Designing a nanobody against a Streptomyces helicase associated domain

Target, a helicase associated domain-containing protein from Streptomyces broussonetiae: MAGLARRLRAGQWIADARRHYARERLDGERVQQLEQLGMVWSHRDVAWEEGLTAARGWATENGHLVAPLDAVHRGHKVGIWLKNQRADVRAGTLSAERREQLEDVDPAWCPTWPVAWQRIFRLVRRHLDAGGTLPTVPGQAVDQGEDLRRWVGQQRLGFDTLSVVQQWMCEHVLGIEPAAEEEKPKPRRAHSDRWAMNYDAACQYYEREDTSAYPGDTPNGWSSATPTAGTSRSGT

Starting nanobody, with both chains numbered sequentially: DVQLVESGGGLVQPGGSLRLSCAASESTISGDTMAWYRQGPGEQRELVAVIISEDDQNYADSVKGRFTISRDNAKNMVYLLMSNLRPEDTAVYYCNRDPGDPWGQGTQVTVSS

Co-folded model of the target and the binder:
């Protein structure tokens, strides 16, 4: 009984120390004493230091931090780790201290455009500069493992999500035009789309039947309504 | 937010040259896509040149071969070297990064006899 109670008290004391550390209310001497015992303040701090160490090592060998997604340094998946840190910058959730640590390694580590977008844009431009044409068939133009037709299609369909300069680059430099509204995939039946389909059926029933009844099923075949990301009222 | 200040504009004769400067402060622009725009009298602002890296510059057709965009990351600067200037190049010139920040005041370029 006494041994169990002491273990429970020690566990609570450690949890209390972590709360005080997080609130910056634990003095540095106590912090050092606990660290000498092997205290880990947070799993996030360990993961950060491991990632930053891998990023420094990778940059030492390669001269920059614009690592490909599949980059690995001594077993650490630093390419994915950097992608996640760039996502945190864009979301506003990466601390100023951590941004500065990465900027100290490479000031250009987090370009305003996604790294993959820049790389594939250059591959498409290289294809065109060599006398090629925009590909229209899957696999027709593959460069460094990228299907250029797939990427071109993605830019056309998602054109409205591109920045002003990305849109200009696609149109003026590559000759890529936005997808027409009828080319865009229609949204799956969402709650609002189901309402519109049922309303249309009720209208057809009303036109055939007396106005006095709420319409049931209609003999007309329903297809998916055509509200898409590009329908007159869809905002996606 | 980055703060961008354009300079180097002026009055120049047709066929002349100017170098515009874009000084960034409050934040680094290293690794950012930077662009020059211009707005002529009564016209909409139009994109003129884009730089993604030192070796990746792109130009509007109207200025290709006459204008050169460049950057100096150590100085946190972007430049537009304009040569063989024409009266139709008369405009207020602006720089910005992409995605953009608030526009600066720009720098006036006037090409006239």
């Amino acid at each position: 009984m006494a041994g169990l109670a002491r273990r429970l008290r020690a566990g609570q004391w450690i949890a209390d120390a972590r709360r005080h550390y997080a609130r910056e209310r634990l003095d540095g001497e106590r912090v050092q004493q606990l660290e000498q015992l092997g205290m880990v303040w947070s799993h996030r701090d360990v993961a950060w230091e491991e990632g930053l160490t891998a990023a420094r090592g990778w940059a030492t060998e390669n001269g920059h931090l614009v690592a490909p997604l599949d980059a690995v340094h001594r077993g650490h998946k630093v390419g994915i780790w950097l992608k996640n840190q760039r996502a945190d910058v864009r979301a506003g959730t990466l601390s100023a201290e951590r941004r500065e640590q990465l900027e100290d390694v490479d000031p250009a580590w987090c370009p305003t455009w996604p790294v993959a977008w820049q790389r594939i844009f250059r591959l498409v431009r290289r294809h065109l500069d060599a006398g090629g044409t925009l590909p229209t068939v899957p696999g027709q133009a593959v460069d460094q493992g990228e299907d250029l037709r797939r990427w071109v299609g993605q830019q056309r369909l998602g054109f409205d999500t591109l920045s002003v300069v990305q849109q200009w680059m696609c149109e003026h430099v590559l000759g890529i035009e936005p997808a027409a509204e009828e080319e865009k995939p229609k949204p799956r039946r969402a709650h609002s789309d189901r309402w519109a389909m049922n309303y249309d059926a009720a209208c057809q029933y009303y036109e055939r039947e007396d106005t006095s009844a709420y319409p049931g099923d209609t003999p007309n075949g329903w297809s998916s309504a055509t509200p898409t990301a590009g329908t007159s009222r869809s905002g996606t | 937010d980055v703060q961008l200040v354009e300079s180097g504009g002026g009055l120049v004769q047709p066929g002349g040259s100017l170098r515009l400067s874009c000084a960034a402060s409050e934040s680094t622009i290293s690794g950012d896509t930077m662009a020059w725009y211009r707005q002529g009298p009564g016209e909409q602002r139009e994109l003129v040149a884009v730089i993604i890296s030192e070796d990746d510059q792109n130009y509007a057709d109207s200025v290709k071969g006459r204008f050169t965009i460049s950057r100096d990351n150590a100085k946190n600067m972007v430049y537009l070297l304009m040569s063989n200037l024409r009266p139709e190049d008369t405009a207020v010139y602006y720089c910005n990064r992409d995605p953009g920040d608030p526009w600066g005041q720009g720098t006036q370029v006037t090409v006239s006899s």

All structures and binding outcomes here are computed predictions, not measurements.

What happens when the starting binder, the first parent, receives I52→W in CDR2 and P99→D in CDR3? Prediction: the mutant ranks far worse. Binder I52 rests on target W113, and tryptophan also reaches Q118, F121, R122 and M169. But D99 finds no steady partner, the binder shifts, and its D98 loses backbone hydrogen bonds to target T112 and W113.

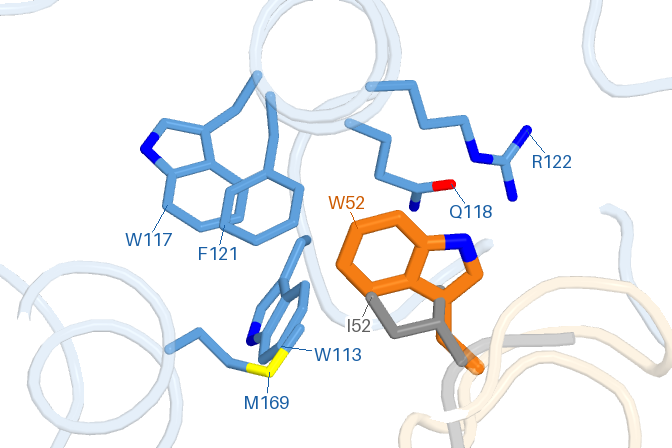
I52→W by target W113, F121 and M169, with the old side chain gray, the new one orange and target residues blue. Only one of the repeated predictions is pictured each time, with dashes for its possible hydrogen bonds; the description keeps to bonds found in a majority of the models.

How does the binder take T33→V and A35→N in CDR1? Prediction: it scores far below the parent. Binder T33 lies against target W113, and A35 grazes V165. The mutant has no reliable placement, so contacts cannot explain the loss.

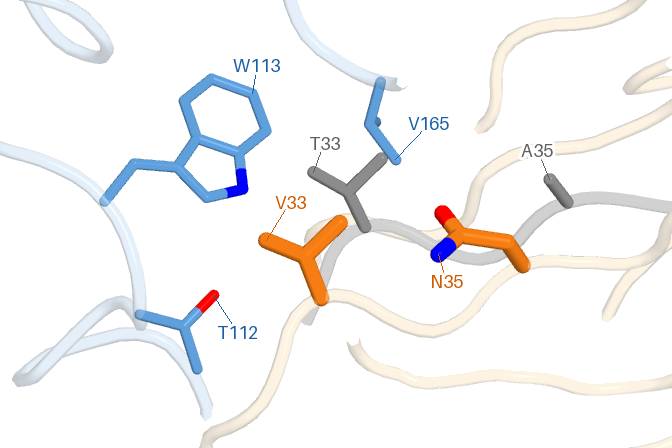
T33→V and A35→N near target T112, W113 and V165.

What if I52→W and P99→D are joined by N58→F in CDR2? Prediction: the mutant ranks worse. Binder N58 hydrogen-bonds to target R125 and touches M169 and V173, while phenylalanine lies against all three plus F121 and W168. D98 again loses its backbone bonds. The drop is smaller than with the pair alone, suggesting that F58 helps.

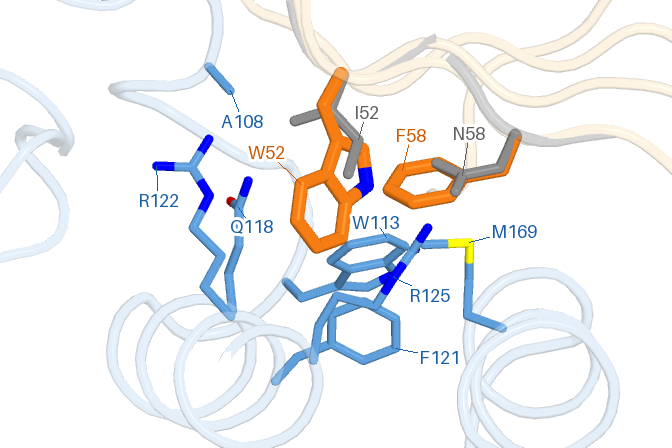
I52→W and N58→F among target W113, F121, R125 and M169.

Does the binder benefit from D32→E, N58→D and D98→E, one in each CDR? Prediction: these are expected to hurt greatly. In the parent, D32 touches target T112, and D98 hydrogen-bonds to T112, W113 and S163. No dependable complex emerges, leaving the cause open.

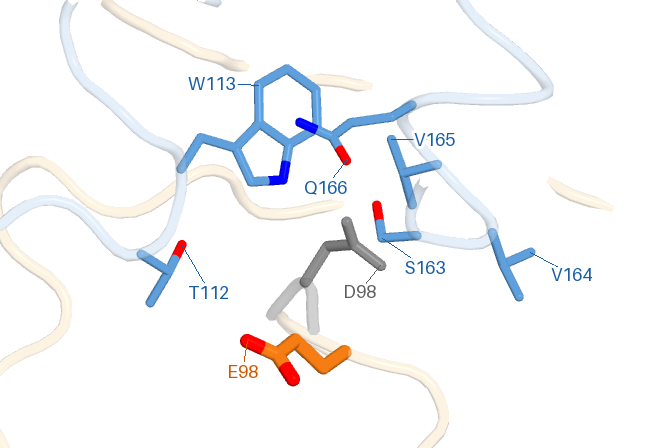
D98→E near target T112, W113, S163 and V165.

What about I52→Y, D56→S and N58→S, all in CDR2? Prediction: the mutant falls far below the parent. Its position on the target is uncertain. Serine cannot keep binder D56's salt bridges to target R122 and R125, and offers little bulk at 58, which may contribute.

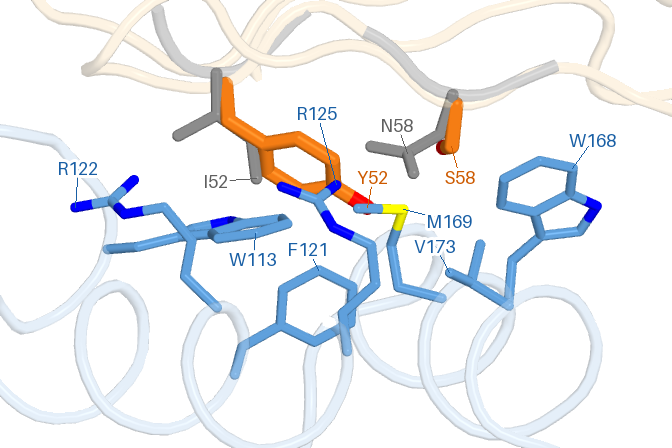
I52→Y and N58→S near target W113, F121, R125 and W168.

How do Q57→K, N58→V and P99→N fare together? Prediction: they rank far worse. Binder position 57 only brushes target R125 either way. V58 meets W168, M169 and V173 but gives up the R125 hydrogen bond. N99 makes no lasting contact, and D98 loses its backbone bonds.

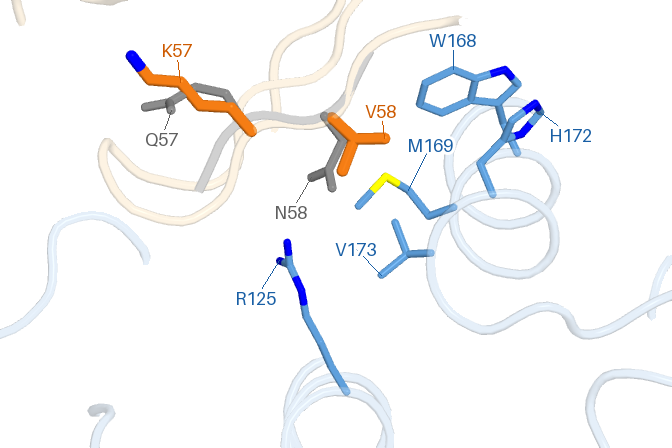
N58→V and Q57→K near target R125, W168, M169 and V173.

What follows from V50→W in CDR2 with D98→Q? Prediction: a large drop in rank. Binder V50 nestles against target V165, W168 and M169. Tryptophan may crowd that spot, or glutamine may upset the hydrogen bonds at 98, but the modelled complex is too uncertain to say.

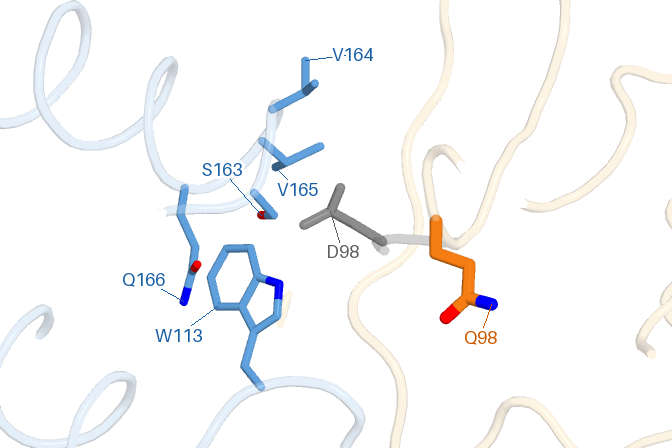
D98→Q near target W113, S163 and V165.

Suppose the binder takes T33→V and D56→F? Prediction: it scores about level with the parent. V33 keeps the contact with target W113. F56 trades two salt bridges for packing against Q118, F121, R122 and M169, while the binder shifts and its D55 pairs with R122. Gains and losses seem to cancel.

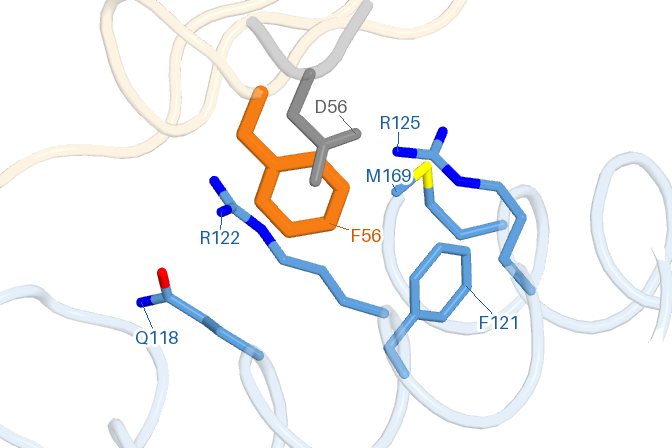
D56→F beside target Q118, F121, R122 and M169.

What does N58→F do alongside D101→E in CDR3? Prediction: the mutant ranks better and becomes the parent. Binder F58 covers target F121, R125, W168, M169 and V173, a largely hydrophobic patch well suited to a ring. Binder S53 gains hydrogen bonds to Q118 and R122. Position 101 has no steady contact before or after, so F58 is the likelier cause.

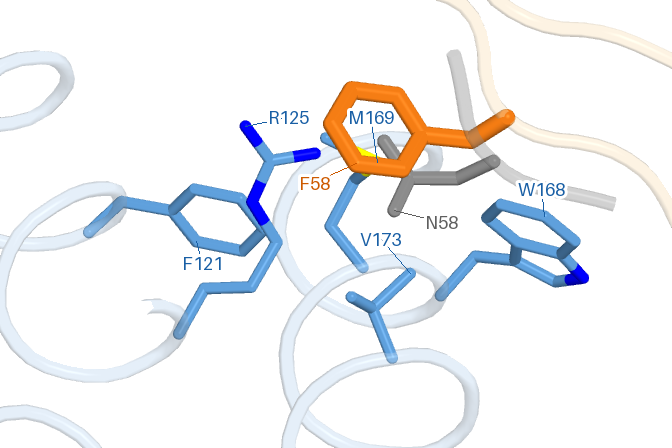
N58→F against target F121, R125, W168, M169 and V173.

How do I52→W and P99→D behave in this parent? Prediction: the mutant scores far below it. Binder W52 extends from target W113 and M169 to W117, Q118, F121 and R122, but S53 loses its bonds to Q118. D99 stays unpartnered, and an unpaired charge near an interface can be costly.

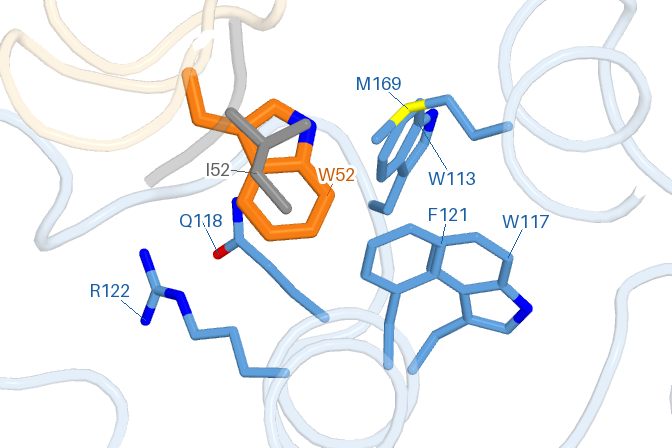
I52→W among target W113, W117, F121 and M169.

What if T33→V and D56→F come with P99→G? Prediction: the combination is expected to hurt. Binder V33 still meets target W113, F56 swaps the R122 salt bridge for packing on F121 and R122, and G99 just skims V164. The binder shifts, losing S53's bonds to Q118. Glycine may also loosen CDR3.

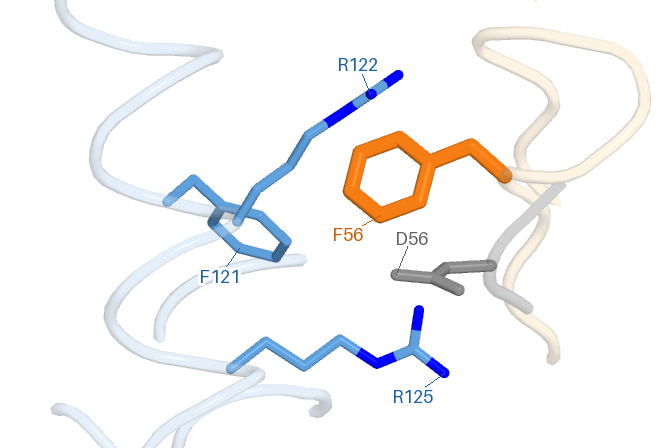
D56→F near target F121, R122 and R125.

How do G31→D in CDR1 and S53→D in CDR2 compare with the parent? Prediction: they rank worse. Binder D31 forms a salt bridge with target R99 but sits near the like-charged E103. D53 replaces hydrogen bonds to Q118 and R122 with an R122 salt bridge. Binder V50 and D98 lose packing, which the new ion pairs apparently cannot repay.

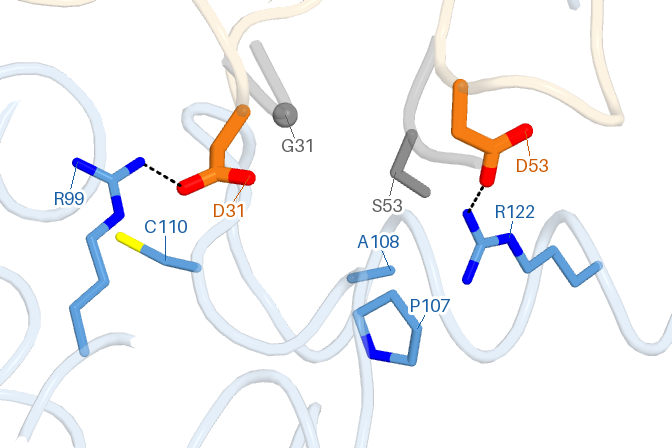
G31→D and S53→D near target R99, C110 and R122.

Does Q57→R make a difference when added to I52→W and P99→D? Prediction: this mutant also ranks far worse. Neither binder R57 nor D99 engages the target steadily. W52 packs broadly again, while S53 loses bonds to target Q118 and R122.

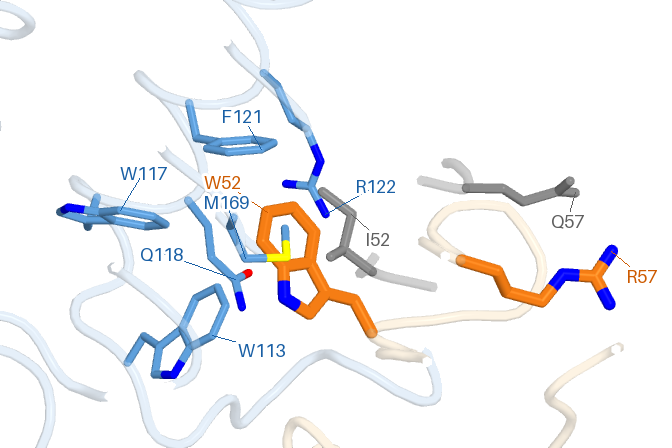
I52→W and Q57→R with target W113, F121, R122 and M169.

What comes of T28→P in CDR1, S53→F and D98→E? Prediction: the binder scores far below the parent. Its P28 makes no steady contact. F53 packs against target V66, Q118 and R122 but lacks serine's hydrogen-bonding hydroxyl. The longer E98 keeps bonds to T112 and S163 and loses those to W113. Either trade could be responsible.

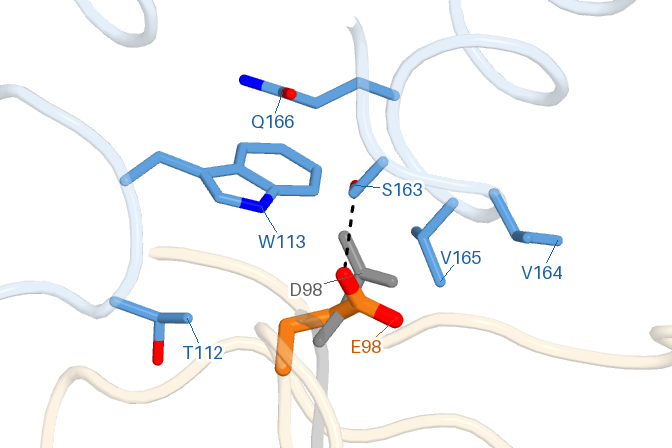
D98→E beside target T112, W113, S163 and V165.

How do I52→W, D56→F and P99→N work together? Prediction: the mutant scores above the parent and replaces it. Binder W52 spans target W113, Q118, F121, R122 and M169. F56 exchanges its salt bridge for packing on P107, A108 and R122, and S53 moves from its hydrogen bonds onto P107. Where proline only grazed the target, N99 touches S163 and hydrogen-bonds to the V164 backbone. Each replacement has appeared in a losing mutant, so the benefit probably depends on the combination.

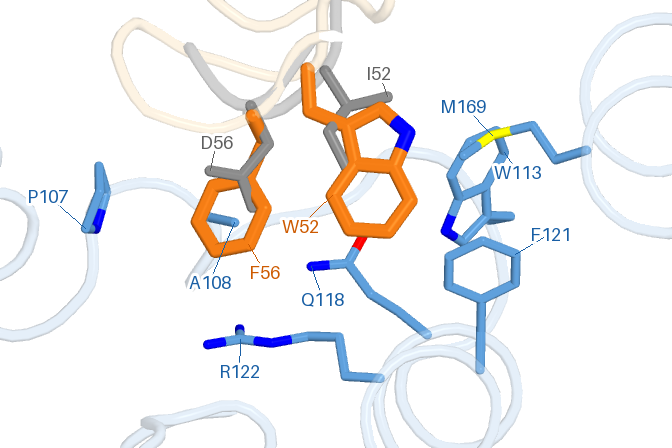
I52→W and D56→F among target P107, A108, W113, F121 and R122.

What happens with S30→P, S53→D and the reversion N99→P? Prediction: the mutant ranks far worse. Binder P30 reaches target P107, D53 leaves P107 for a salt bridge with R122, and D98 regains bonds to T112 and W113. However, F56 slips off A108, and proline cannot donate the hydrogen bond to V164, losses that may outweigh the gains.

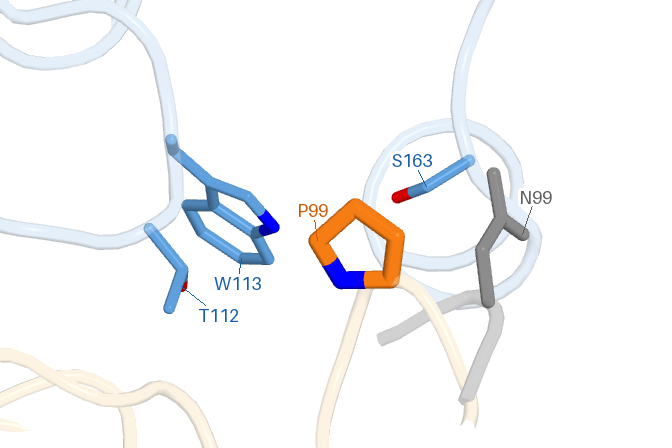
N99→P near target T112, W113 and S163.

And S53→I, D55→I and N99→Y? Prediction: they are expected to hurt severely. In the parent, S53 and D55 rest on target P107 and N99 bonds to V164. With bulkier, more hydrophobic side chains at all three, no convincing complex forms, so the fault cannot be placed.

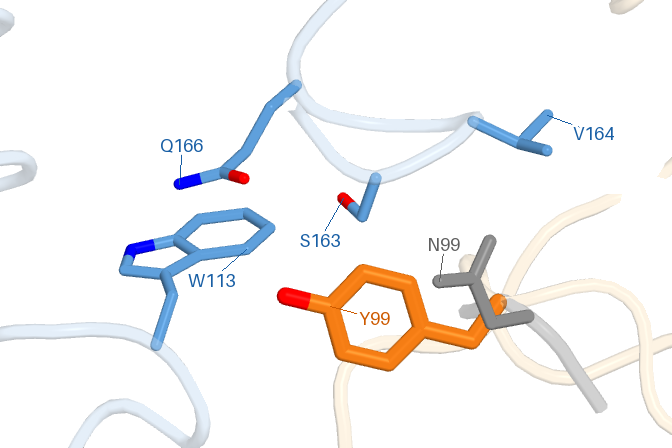
N99→Y near target W113, S163 and V164.

The best design carries I52→W, D56→F, N58→F, P99→N and D101→E. It ranks far better than the start, with a confidently predicted interface.

Final sequence: DVQLVESGGGLVQPGGSLRLSCAASESTISGDTMAWYRQGPGEQRELVAVIWSEDFQFYADSVKGRFTISRDNAKNMVYLLMSNLRPEDTAVYYCNRDNGEPWGQGTQVTVSS

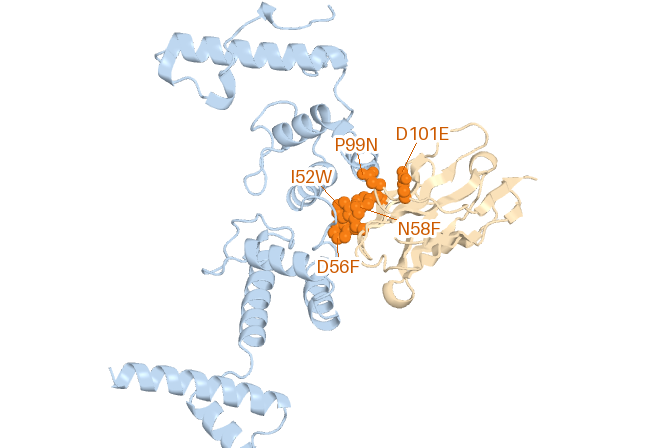
The final complex, target pale blue and binder pale orange, with changed side chains as orange spheres.

The predictions favor an aromatic CDR2 against this target. Binder F58, the best-supported replacement, covers the helical patch around target F121, W168, M169 and V173. Binder W52 reaches from W113 to M169, and F56 lies over P107, A108 and R122, though these two help only when combined with N99. Binder T33 stays on W113, while the compact hydrophobic V50 and framework L47 cover V165 and W168.

Around target S163 to V165, the predictions favor short polar side chains, with binder D98 and N99 supplying hydrogen bonds. They disfavor aspartate at 99, longer side chains at 98, and charged or bulky replacements for S53, although all of these were tried only alongside other changes. New salt bridges do not reliably improve predicted binding, and neither does extra packing when nearby hydrogen bonds are lost with nothing in their place.